Biochemist: How does a nanobody grip a surface crowded with lysines and arginines, with little exposed hydrocarbon between them? That is the problem at this site on a Rieske (2Fe-2S) protein from Gemmatimonadaceae.

The target sequence is MHRATRRADGTAKYPIPAVDGATIDADNEVILVRTGGKVMAFALSCPHQRAMLKIKGGDTAFLCPKHKSEYRIDGEYIRGRATRSMDRRAITKDGRELVVDVDSVIQSDEDAAGWAAASVSV

The starting nanobody is QVQLVESGGGLVQPGGSLRLSCAASGSTLRFFIVGWYRQAPGEQRESVASMDSDGDTDYADSVKGRFTISRDNAKNTVALQMNSLKPEDTAVYYCHAIELGVDTFDDYWGQGTQVTVSS

Co-folded model of the target and the binder:
Amino acid sequence: MHRATRRADGTAKYPIPAVDGATIDADNEVILVRTGGKVMAFALSCPHQRAMLKIKGGDTAFLCPKHKSEYRIDGEYIRGRATRSMDRRAITKDGRELVVDVDSVIQSDEDAAGWAAASVSV
Amino acid sequence: QVQLVESGGGLVQPGGSLRLSCAASGSTLRFFIVGWYRQAPGEQRESVASMDSDGDTDYADSVKGRFTISRDNAKNTVALQMNSLKPEDTAVYYCHAIELGVDTFDDYWGQGTQVTVSS
Repeated sequence: MHRATRRADGTAKYPIPAVDGATIDADNEVILVRTGGKVMAFALSCPHQRAMLKIKGGDTAFLCPKHKSEYRIDGEYIRGRATRSMDRRAITKDGRELVVDVDSVIQSDEDAAGWAAASVSV
Repeated sequence: QVQLVESGGGLVQPGGSLRLSCAASGSTLRFFIVGWYRQAPGEQRESVASMDSDGDTDYADSVKGRFTISRDNAKNTVALQMNSLKPEDTAVYYCHAIELGVDTFDDYWGQGTQVTVSS
């Protein structure tokens, strides 16, 4: 069971994942991904029409089931009707924990630099 | 484990037609998102046509009006009718099926069938 406690300031705290992969926190609408020595947080909804994203078995890709938009595990757009990569949420490291602003949305086509920087090294 | 086998590829002249078929075994495709992708040498694989379990379709702009995807749940098959073929349609065509879970998906690919449009 993976569930972060939502804090009063609009943040959620997560342990640093021990291995690469993805975890969905549906209550906070966060997808937490460790890959390539980094952790990122994504909005659970697809940039196109806001359908809830699905993760491929083995944690290797994301799919929007509405129009088959596909994304890499790091959130980068591959193909489909979406016009941008998966939306990221702001994330920082606080000691041995990750802090995600669960109300934040960073869009790759509005703020490419902020999107690329929205990760923490682990 | 779902297995997909394509058939119906071949050589055809520009302006001609082909019908691709994909037979599935191991599970019914009734609730899957089904579709066709194609890949030409040196290019990325691209979606050509898809159909969800409700029958809603989506097509690449380059094939709209020329290609039609269909599904036969009783035979557990997916088809692609390709009309008014152009040399640019030359590619290996792959049957693709997506099984949706609550939070997850799995997908399955056929081995591909070659379509060549040439004089």

Structural biologist: Structures and changes in binding here are all computed, not measured. Numbering runs sequentially along each chain, without an antibody scheme. Initially, the binder's CDR3 pairs backbone to backbone with the target's strand at Ile55, while CDR2 reaches the target's loop at Arg81. Each mutant is compared with its parent, the best design so far.

Biochemist: How does phenylalanine 32 to aspartate, with isoleucine 33 to valine, stack up against the starting design?

Structural biologist: Ahead on predicted binding, so it becomes the parent. Both positions are in CDR1. Residue 32 has no steady contact either way. Ile33 rested against the target's Pro65 and Lys68, which the smaller valine only grazes. A close approach between the binder's Lys64 and the target's Arg81 also disappears. Less crowding or repulsion may help, but this pair cannot apportion credit.

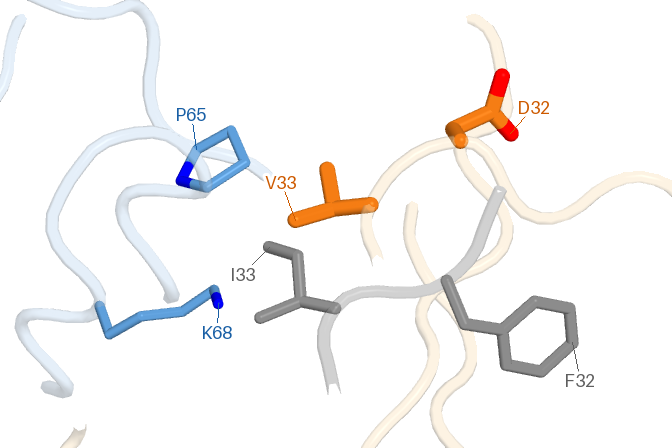
Isoleucine 33 to valine and phenylalanine 32 to aspartate, with Pro65 and Lys68; old side chains are gray, new ones orange and target residues blue. Each close-up shows one of several predicted models, with close polar atoms joined by dashes; the discussion ignores those that don't recur across predictions.

Biochemist: Is tyrosine 59 to glutamate, with isoleucine 98 to aspartate, expected to keep, gain or lose binding?

Structural biologist: Likely to lose it, so the parent stays. In CDR3, Asp98 trades isoleucine's packing on the target's Lys68 for a salt bridge and touches its Leu63. In CDR2, position 59 loses its backbone hydrogen bond to the target's Arg81. The new bridge may not repay that loss and the cost of stripping water from a carboxylate.

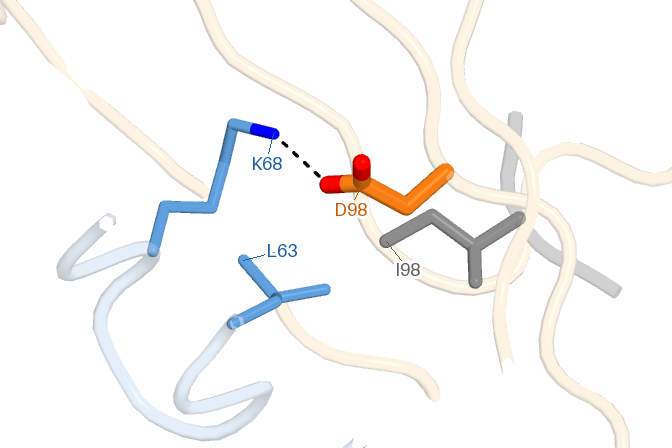
Isoleucine 98 to aspartate, with the target's Leu63 and Lys68.

Biochemist: Is tyrosine 59 to aspartate, with phenylalanine 105 to histidine, an upgrade or a downgrade?

Structural biologist: A large predicted downgrade, with no reliable docking. In the parent, CDR3's Phe105 lies against the target's Lys54, Ile55, Lys56 and Leu63. Polar histidine may suit that hydrocarbon surface poorly, though replacing Tyr59 could also disturb the bond to the target's Arg81.

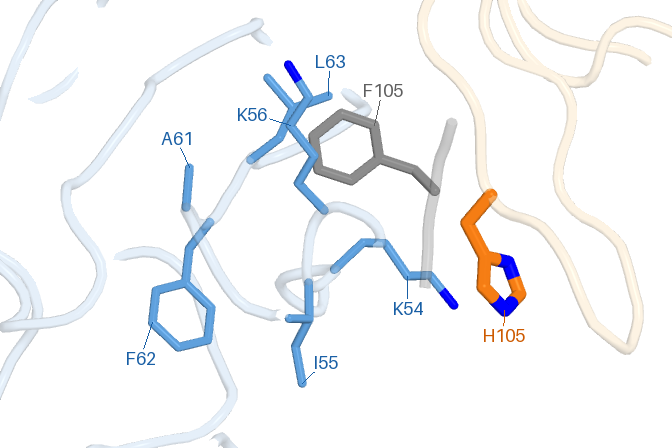
Phenylalanine 105 to histidine, overlaid on the parent's pose, with the target's Lys54, Ile55, Lys56 and Leu63.

Biochemist: Does aspartate 103 to glutamine, with aspartate 107 to tyrosine, enhance binding?

Structural biologist: No, predicted binding falls sharply, and the placement becomes uncertain. Asp103 touched the target's Ile24 and paired with its Ile55 backbone, while Asp107 formed a salt bridge with its Lys56. Removing both CDR3 acids plausibly weakens attraction to this basic site.

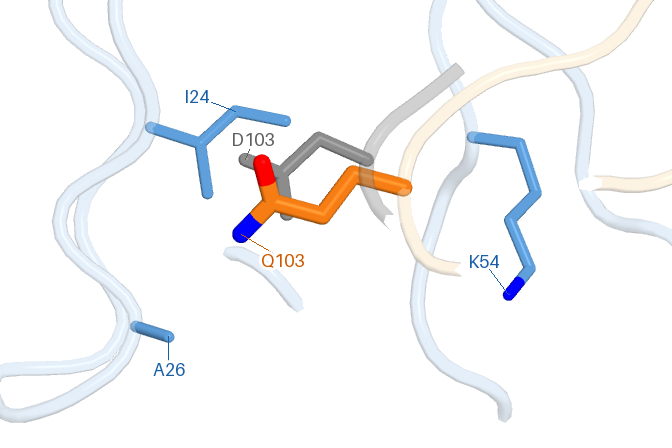
Aspartate 103 to glutamine, with the target's Ile24, Ala26 and Lys54.

Biochemist: Would valine 33 to tryptophan, with phenylalanine 105 to tryptophan, hurt the grip?

Structural biologist: Yes, badly, by prediction, and no convincing complex emerges. Val33 only brushed the target's Pro65 and Lys68, while Phe105 already lay against its strand and Leu63. Either position may lack room for an indole.

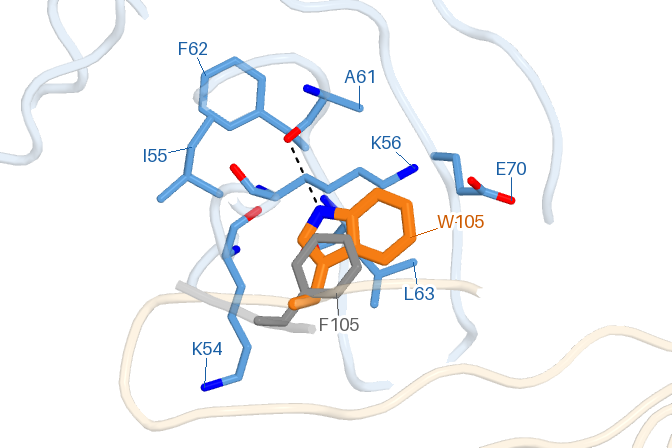
Phenylalanine 105 to tryptophan, with target residues including Lys54, Lys56, Leu63 and Glu70.

Biochemist: How does valine 102 to glutamate compare with the parent?

Structural biologist: Roughly level in predicted binding, and it is not kept. This CDR3 residue hydrogen-bonds to the target's Lys54 through its backbone, which glutamate does just as valine did. The added charge finds no partner, which probably explains the indifference.

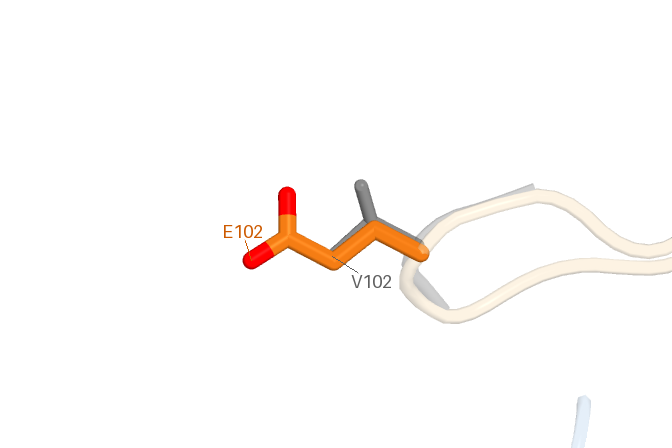
Valine 102 to glutamate, with no target residue close enough to be drawn.

Biochemist: Should phenylalanine 105 to tryptophan, alone, keep, gain or lose binding?

Structural biologist: It is expected to lose a great deal, with no dependable pose. So this mutation is damaging even without tryptophan at 33. I infer that the larger ring cannot sit against the target's Leu63 while preserving the binder's backbone bonds to Ile55 and Gly57.

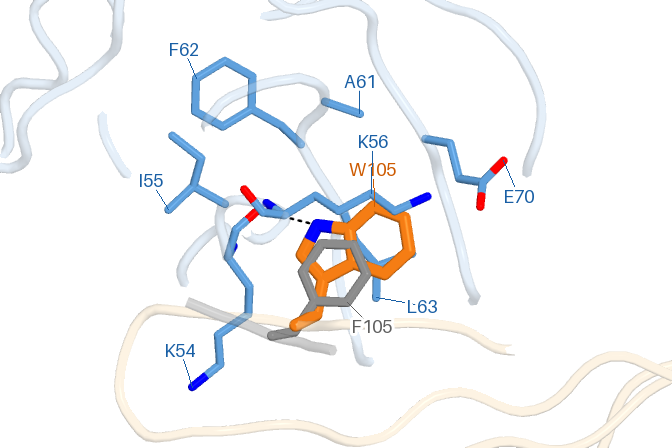
Phenylalanine 105 to tryptophan alone, with target residues including Ile55, Phe62 and Leu63.

Biochemist: Upgrade or downgrade for glycine 101 to serine, with aspartate 107 to glutamate?

Structural biologist: A predicted upgrade, and the new parent. In CDR3, Gly101 hardly reached the target's Lys54, whereas Ser101 makes a backbone hydrogen bond to it. Glu107 keeps the salt bridge to the target's Lys56 with a longer arm. The binder's Ser47 gains a backbone bond to the target's Arg81, although Phe105 loses its backbone pairing. Serine may steady the loop, or glutamate may reach more comfortably.

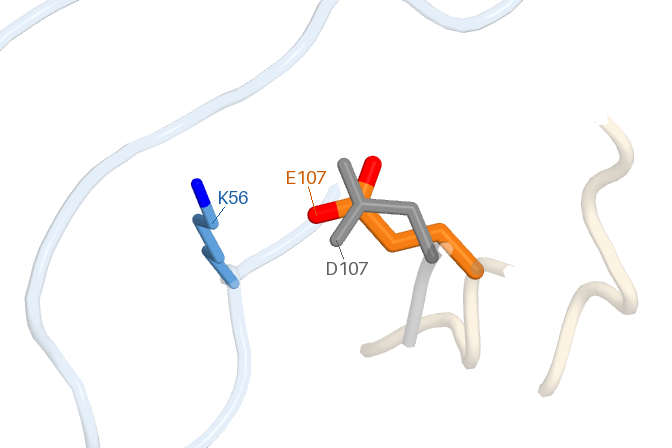
Aspartate 107 to glutamate, with the target's Lys56.

Biochemist: Does aspartate 58 to tyrosine, with phenylalanine 105 to isoleucine, improve binding?

Structural biologist: No, it greatly reduces predicted binding and leaves the docking unresolved. Asp58 in CDR2 touched the target's His67 and formed a salt bridge with its Arg81, which tyrosine cannot do. Isoleucine, branched close to the backbone, may also fit poorly where Phe105 lay. Either could be responsible.

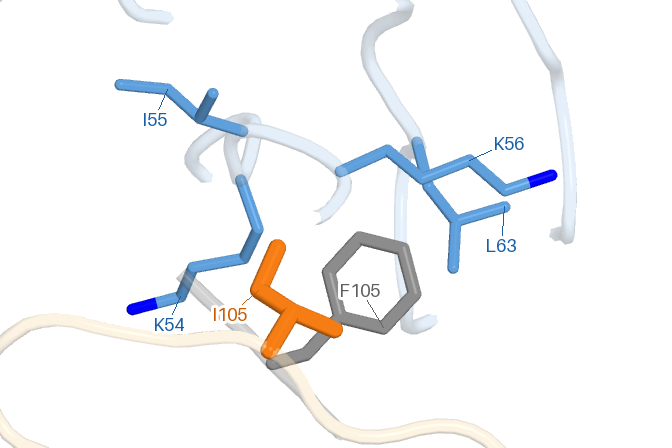
Phenylalanine 105 to isoleucine, overlaid on the parent's pose, with the target's Lys54, Ile55, Lys56 and Leu63.

Biochemist: Would changing valine 33 back to isoleucine hurt?

Structural biologist: Yes, the modelled binding is much weaker. Isoleucine restores fuller packing on the target's Pro65 and Lys68, but the binder's framework Ser47 loses its contacts with Lys68 and Arg81. One extra carbon may shift how the whole binder sits. This isolates a preference for valine, at least in this parent.

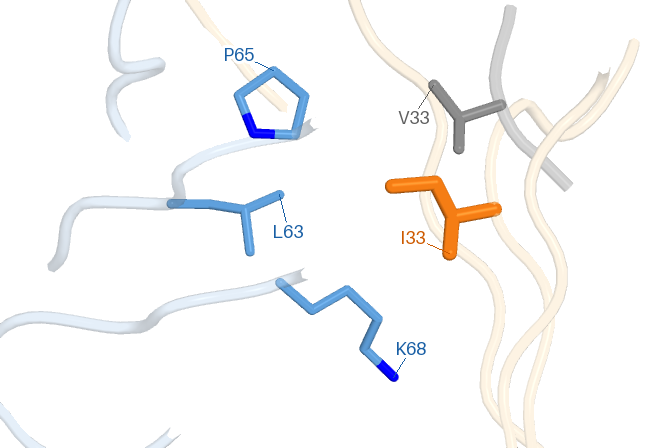
Valine 33 to isoleucine, with the target's Leu63, Pro65 and Lys68.

Biochemist: Where does phenylalanine 105 to leucine stand against the parent?

Structural biologist: Ahead in the predictions, and it is carried forward. Leucine gives up packing on the target's Ile55, keeps Lys54, Lys56 and Leu63, and regains backbone pairing with Ile55 and Gly57. The binder's Ser50 and Tyr59 gain hydrogen bonds to the target's Lys68 and Arg81 respectively, though Ser47 loses its bond to Arg81. A smaller hydrophobe seems to let the loop settle against the strand.

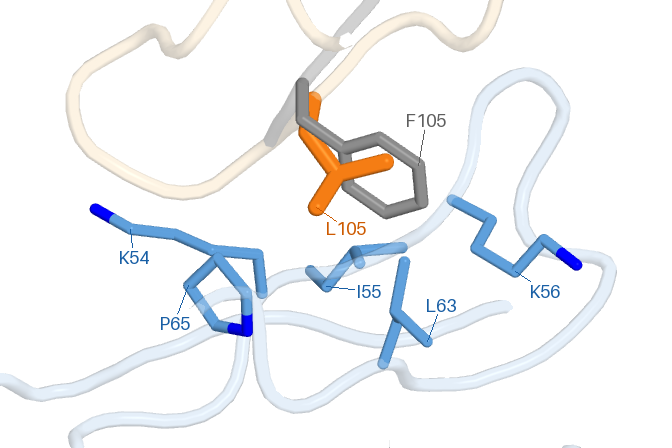
Phenylalanine 105 to leucine, with the target's Lys54, Ile55, Lys56, Leu63 and Pro65.

Biochemist: What is expected of serine 101 to aspartate, with leucine 105 to threonine?

Structural biologist: A heavy loss of binding, with no trustworthy arrangement. Threonine is probably too short and polar to cover the target's Leu63 and lysine stems as leucine did. Aspartate might instead disturb the loop where Ser101 bonded to the target's Lys54.

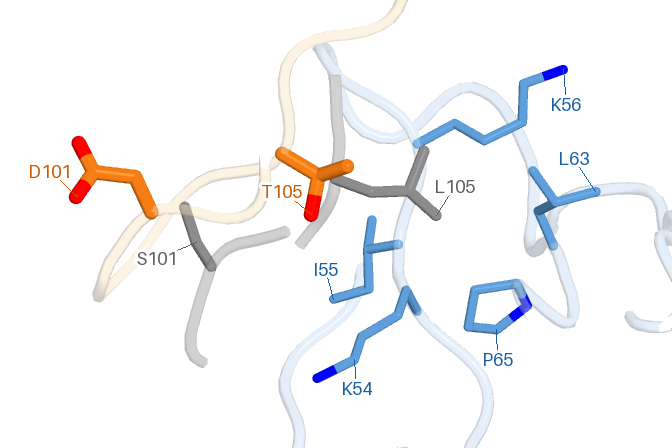
Leucine 105 to threonine and serine 101 to aspartate, overlaid on the parent's pose, with target residues including Lys54 and Leu63.

Biochemist: Is leucine 105 to phenylalanine, with glutamate 107 to aspartate, a step up or down?

Structural biologist: A long step down in predicted binding. Phe105 keeps the backbone pairing and adds packing on the target's Ile55. Asp107 still bridges to the target's Lys56 but lacks glutamate's contact with its Leu63. The binder's Ser50 and Leu100 lose their holds on Lys68 and Lys54, while other contacts form. These exchanges don't clearly explain so large a drop, and backbone pairing alone cannot account for leucine's advantage.

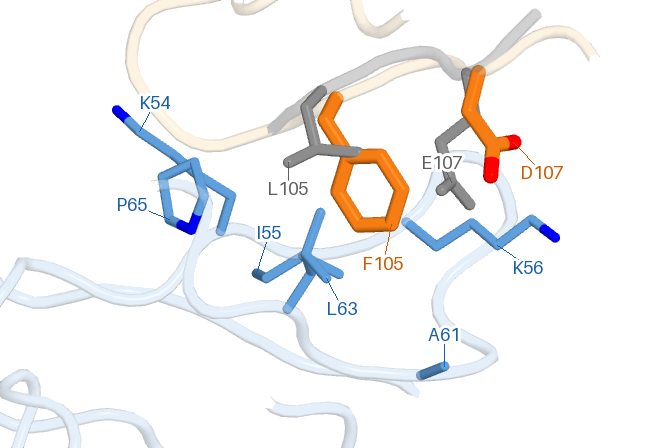
Leucine 105 to phenylalanine and glutamate 107 to aspartate, with target residues including Ile55, Lys56 and Leu63.

Biochemist: Does aspartate 58 to tyrosine, with valine 102 to isoleucine, strengthen binding?

Structural biologist: No, it is predicted to weaken it severely, with no settled pose. Position 102 bonded to the target's Lys54 through its backbone and earlier tolerated glutamate. I therefore suspect the lost salt bridge to the target's Arg81, though tyrosine 58 is not tested alone.

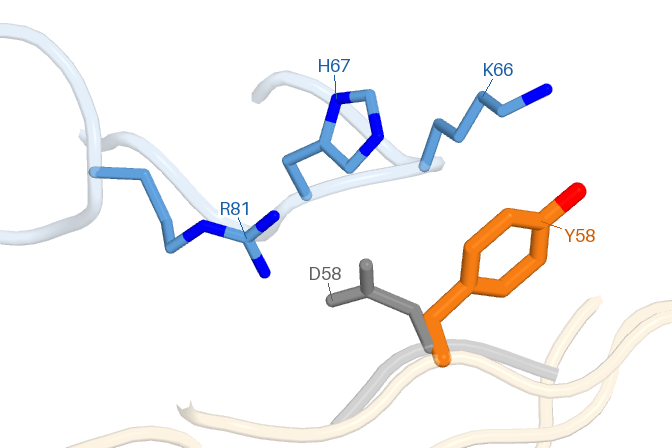
Aspartate 58 to tyrosine, overlaid on the parent's pose, with the target's Lys66, His67 and Arg81.

Biochemist: Would isoleucine 98 to arginine loosen the grip?

Structural biologist: Yes, the predicted loss is large, and the binder has no clear placement. Ile98 rested against the target's Pro65. Arginine brings a long, positive side chain near the target's Lys54 and Lys68, so repulsion and crowding are both plausible.

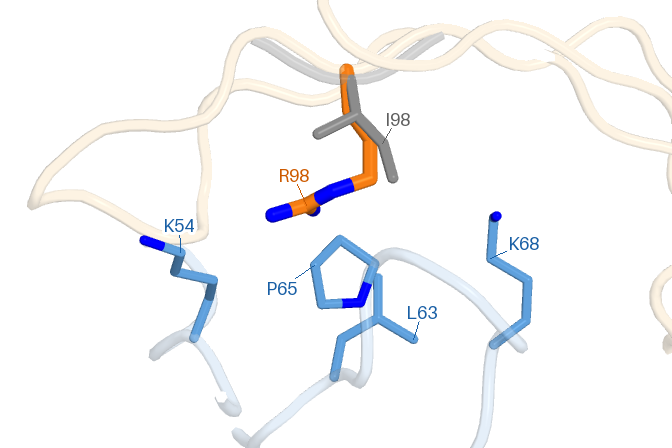
Isoleucine 98 to arginine, overlaid on the parent's pose, with the target's Lys54, Leu63, Pro65 and Lys68.

Biochemist: How does valine 102 to glutamate, with glutamate 107 to tryptophan, compare?

Structural biologist: Far behind in the predictions, without a credible docking. Tryptophan removes the salt bridge to the target's Lys56 and adds bulk beside its Leu63. It is the likelier cause, since glutamate 102 kept its backbone bond to the target's Lys54 in an earlier parent.

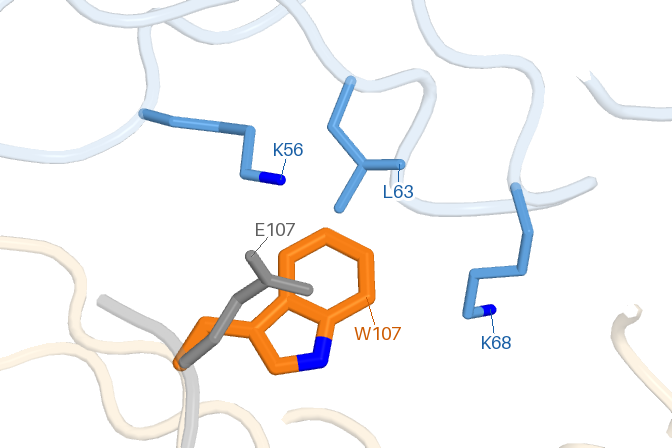
Glutamate 107 to tryptophan, overlaid on the parent's pose, with the target's Lys56, Leu63 and Lys68.

Biochemist: Is serine 50 to aspartate, with leucine 105 to tyrosine, likely to keep, gain or lose binding?

Structural biologist: Likely to lose a lot. In CDR2, Asp50 replaces a hydrogen bond to the target's Lys68 with a salt bridge. Tyr105 keeps the backbone pairing and adds contact with the target's Ile55 and Phe62. Salt bridges to its Lys66 appear too, while the binder's Ser47 and Leu100 lose packing. The contacts offer no clear explanation, though burying a charge or a hydroxyl could be costly.

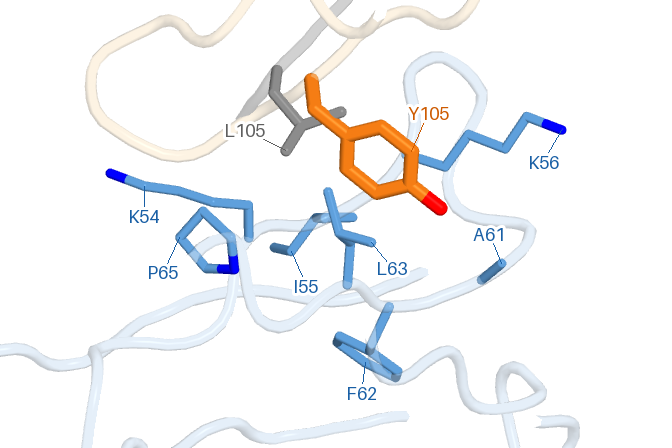
Leucine 105 to tyrosine, with target residues including Ile55, Phe62 and Leu63.

Biochemist: Which design comes out best overall?

Structural biologist: The one combining Asp32, Val33, Ser101, Leu105 and Glu107. It is predicted to bind far better than the start, with a confidently modelled interface.

Its sequence is QVQLVESGGGLVQPGGSLRLSCAASGSTLRFDVVGWYRQAPGEQRESVASMDSDGDTDYADSVKGRFTISRDNAKNTVALQMNSLKPEDTAVYYCHAIELSVDTLDEYWGQGTQVTVSS

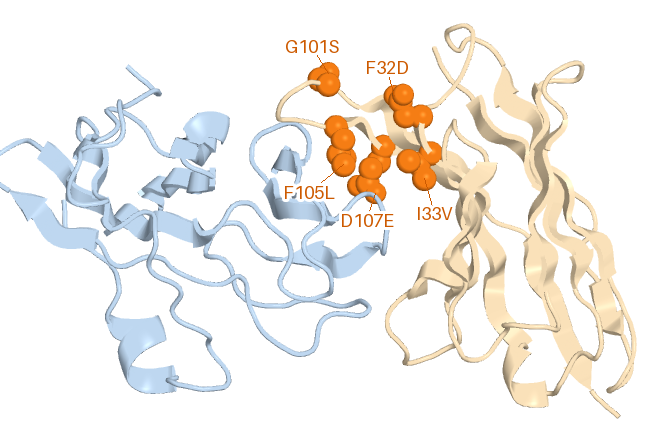
The final complex, with the target pale blue, the binder pale orange and side chains that differ from the start as orange spheres.

Biochemist: So what does this target want from a binder?

Structural biologist: The predictions favor a CDR3 whose backbone bonds to the target's Lys54 through positions 101 and 102, and to its Ile55 and Gly57 through 103 and 105. The side chain at 102 has some freedom. They favor a medium hydrophobe, leucine, at 105 against the target's Leu63, a small valine at 33, and isoleucine at 98 beside its Pro65.

The favored design holds acids at 58 and 107, facing the target's Arg81 and Lys56, although the evidence for both comes from paired mutations. Its Ser50 and Tyr59 add hydrogen bonds to the target's Lys68 and Arg81.

The predictions argue against tryptophan at 105, isoleucine at 33 and arginine at 98, and less directly against polar residues at 105 or aromatics replacing those acids. Basic as the site is, extra carboxylates bring no assured gain, even when they form salt bridges.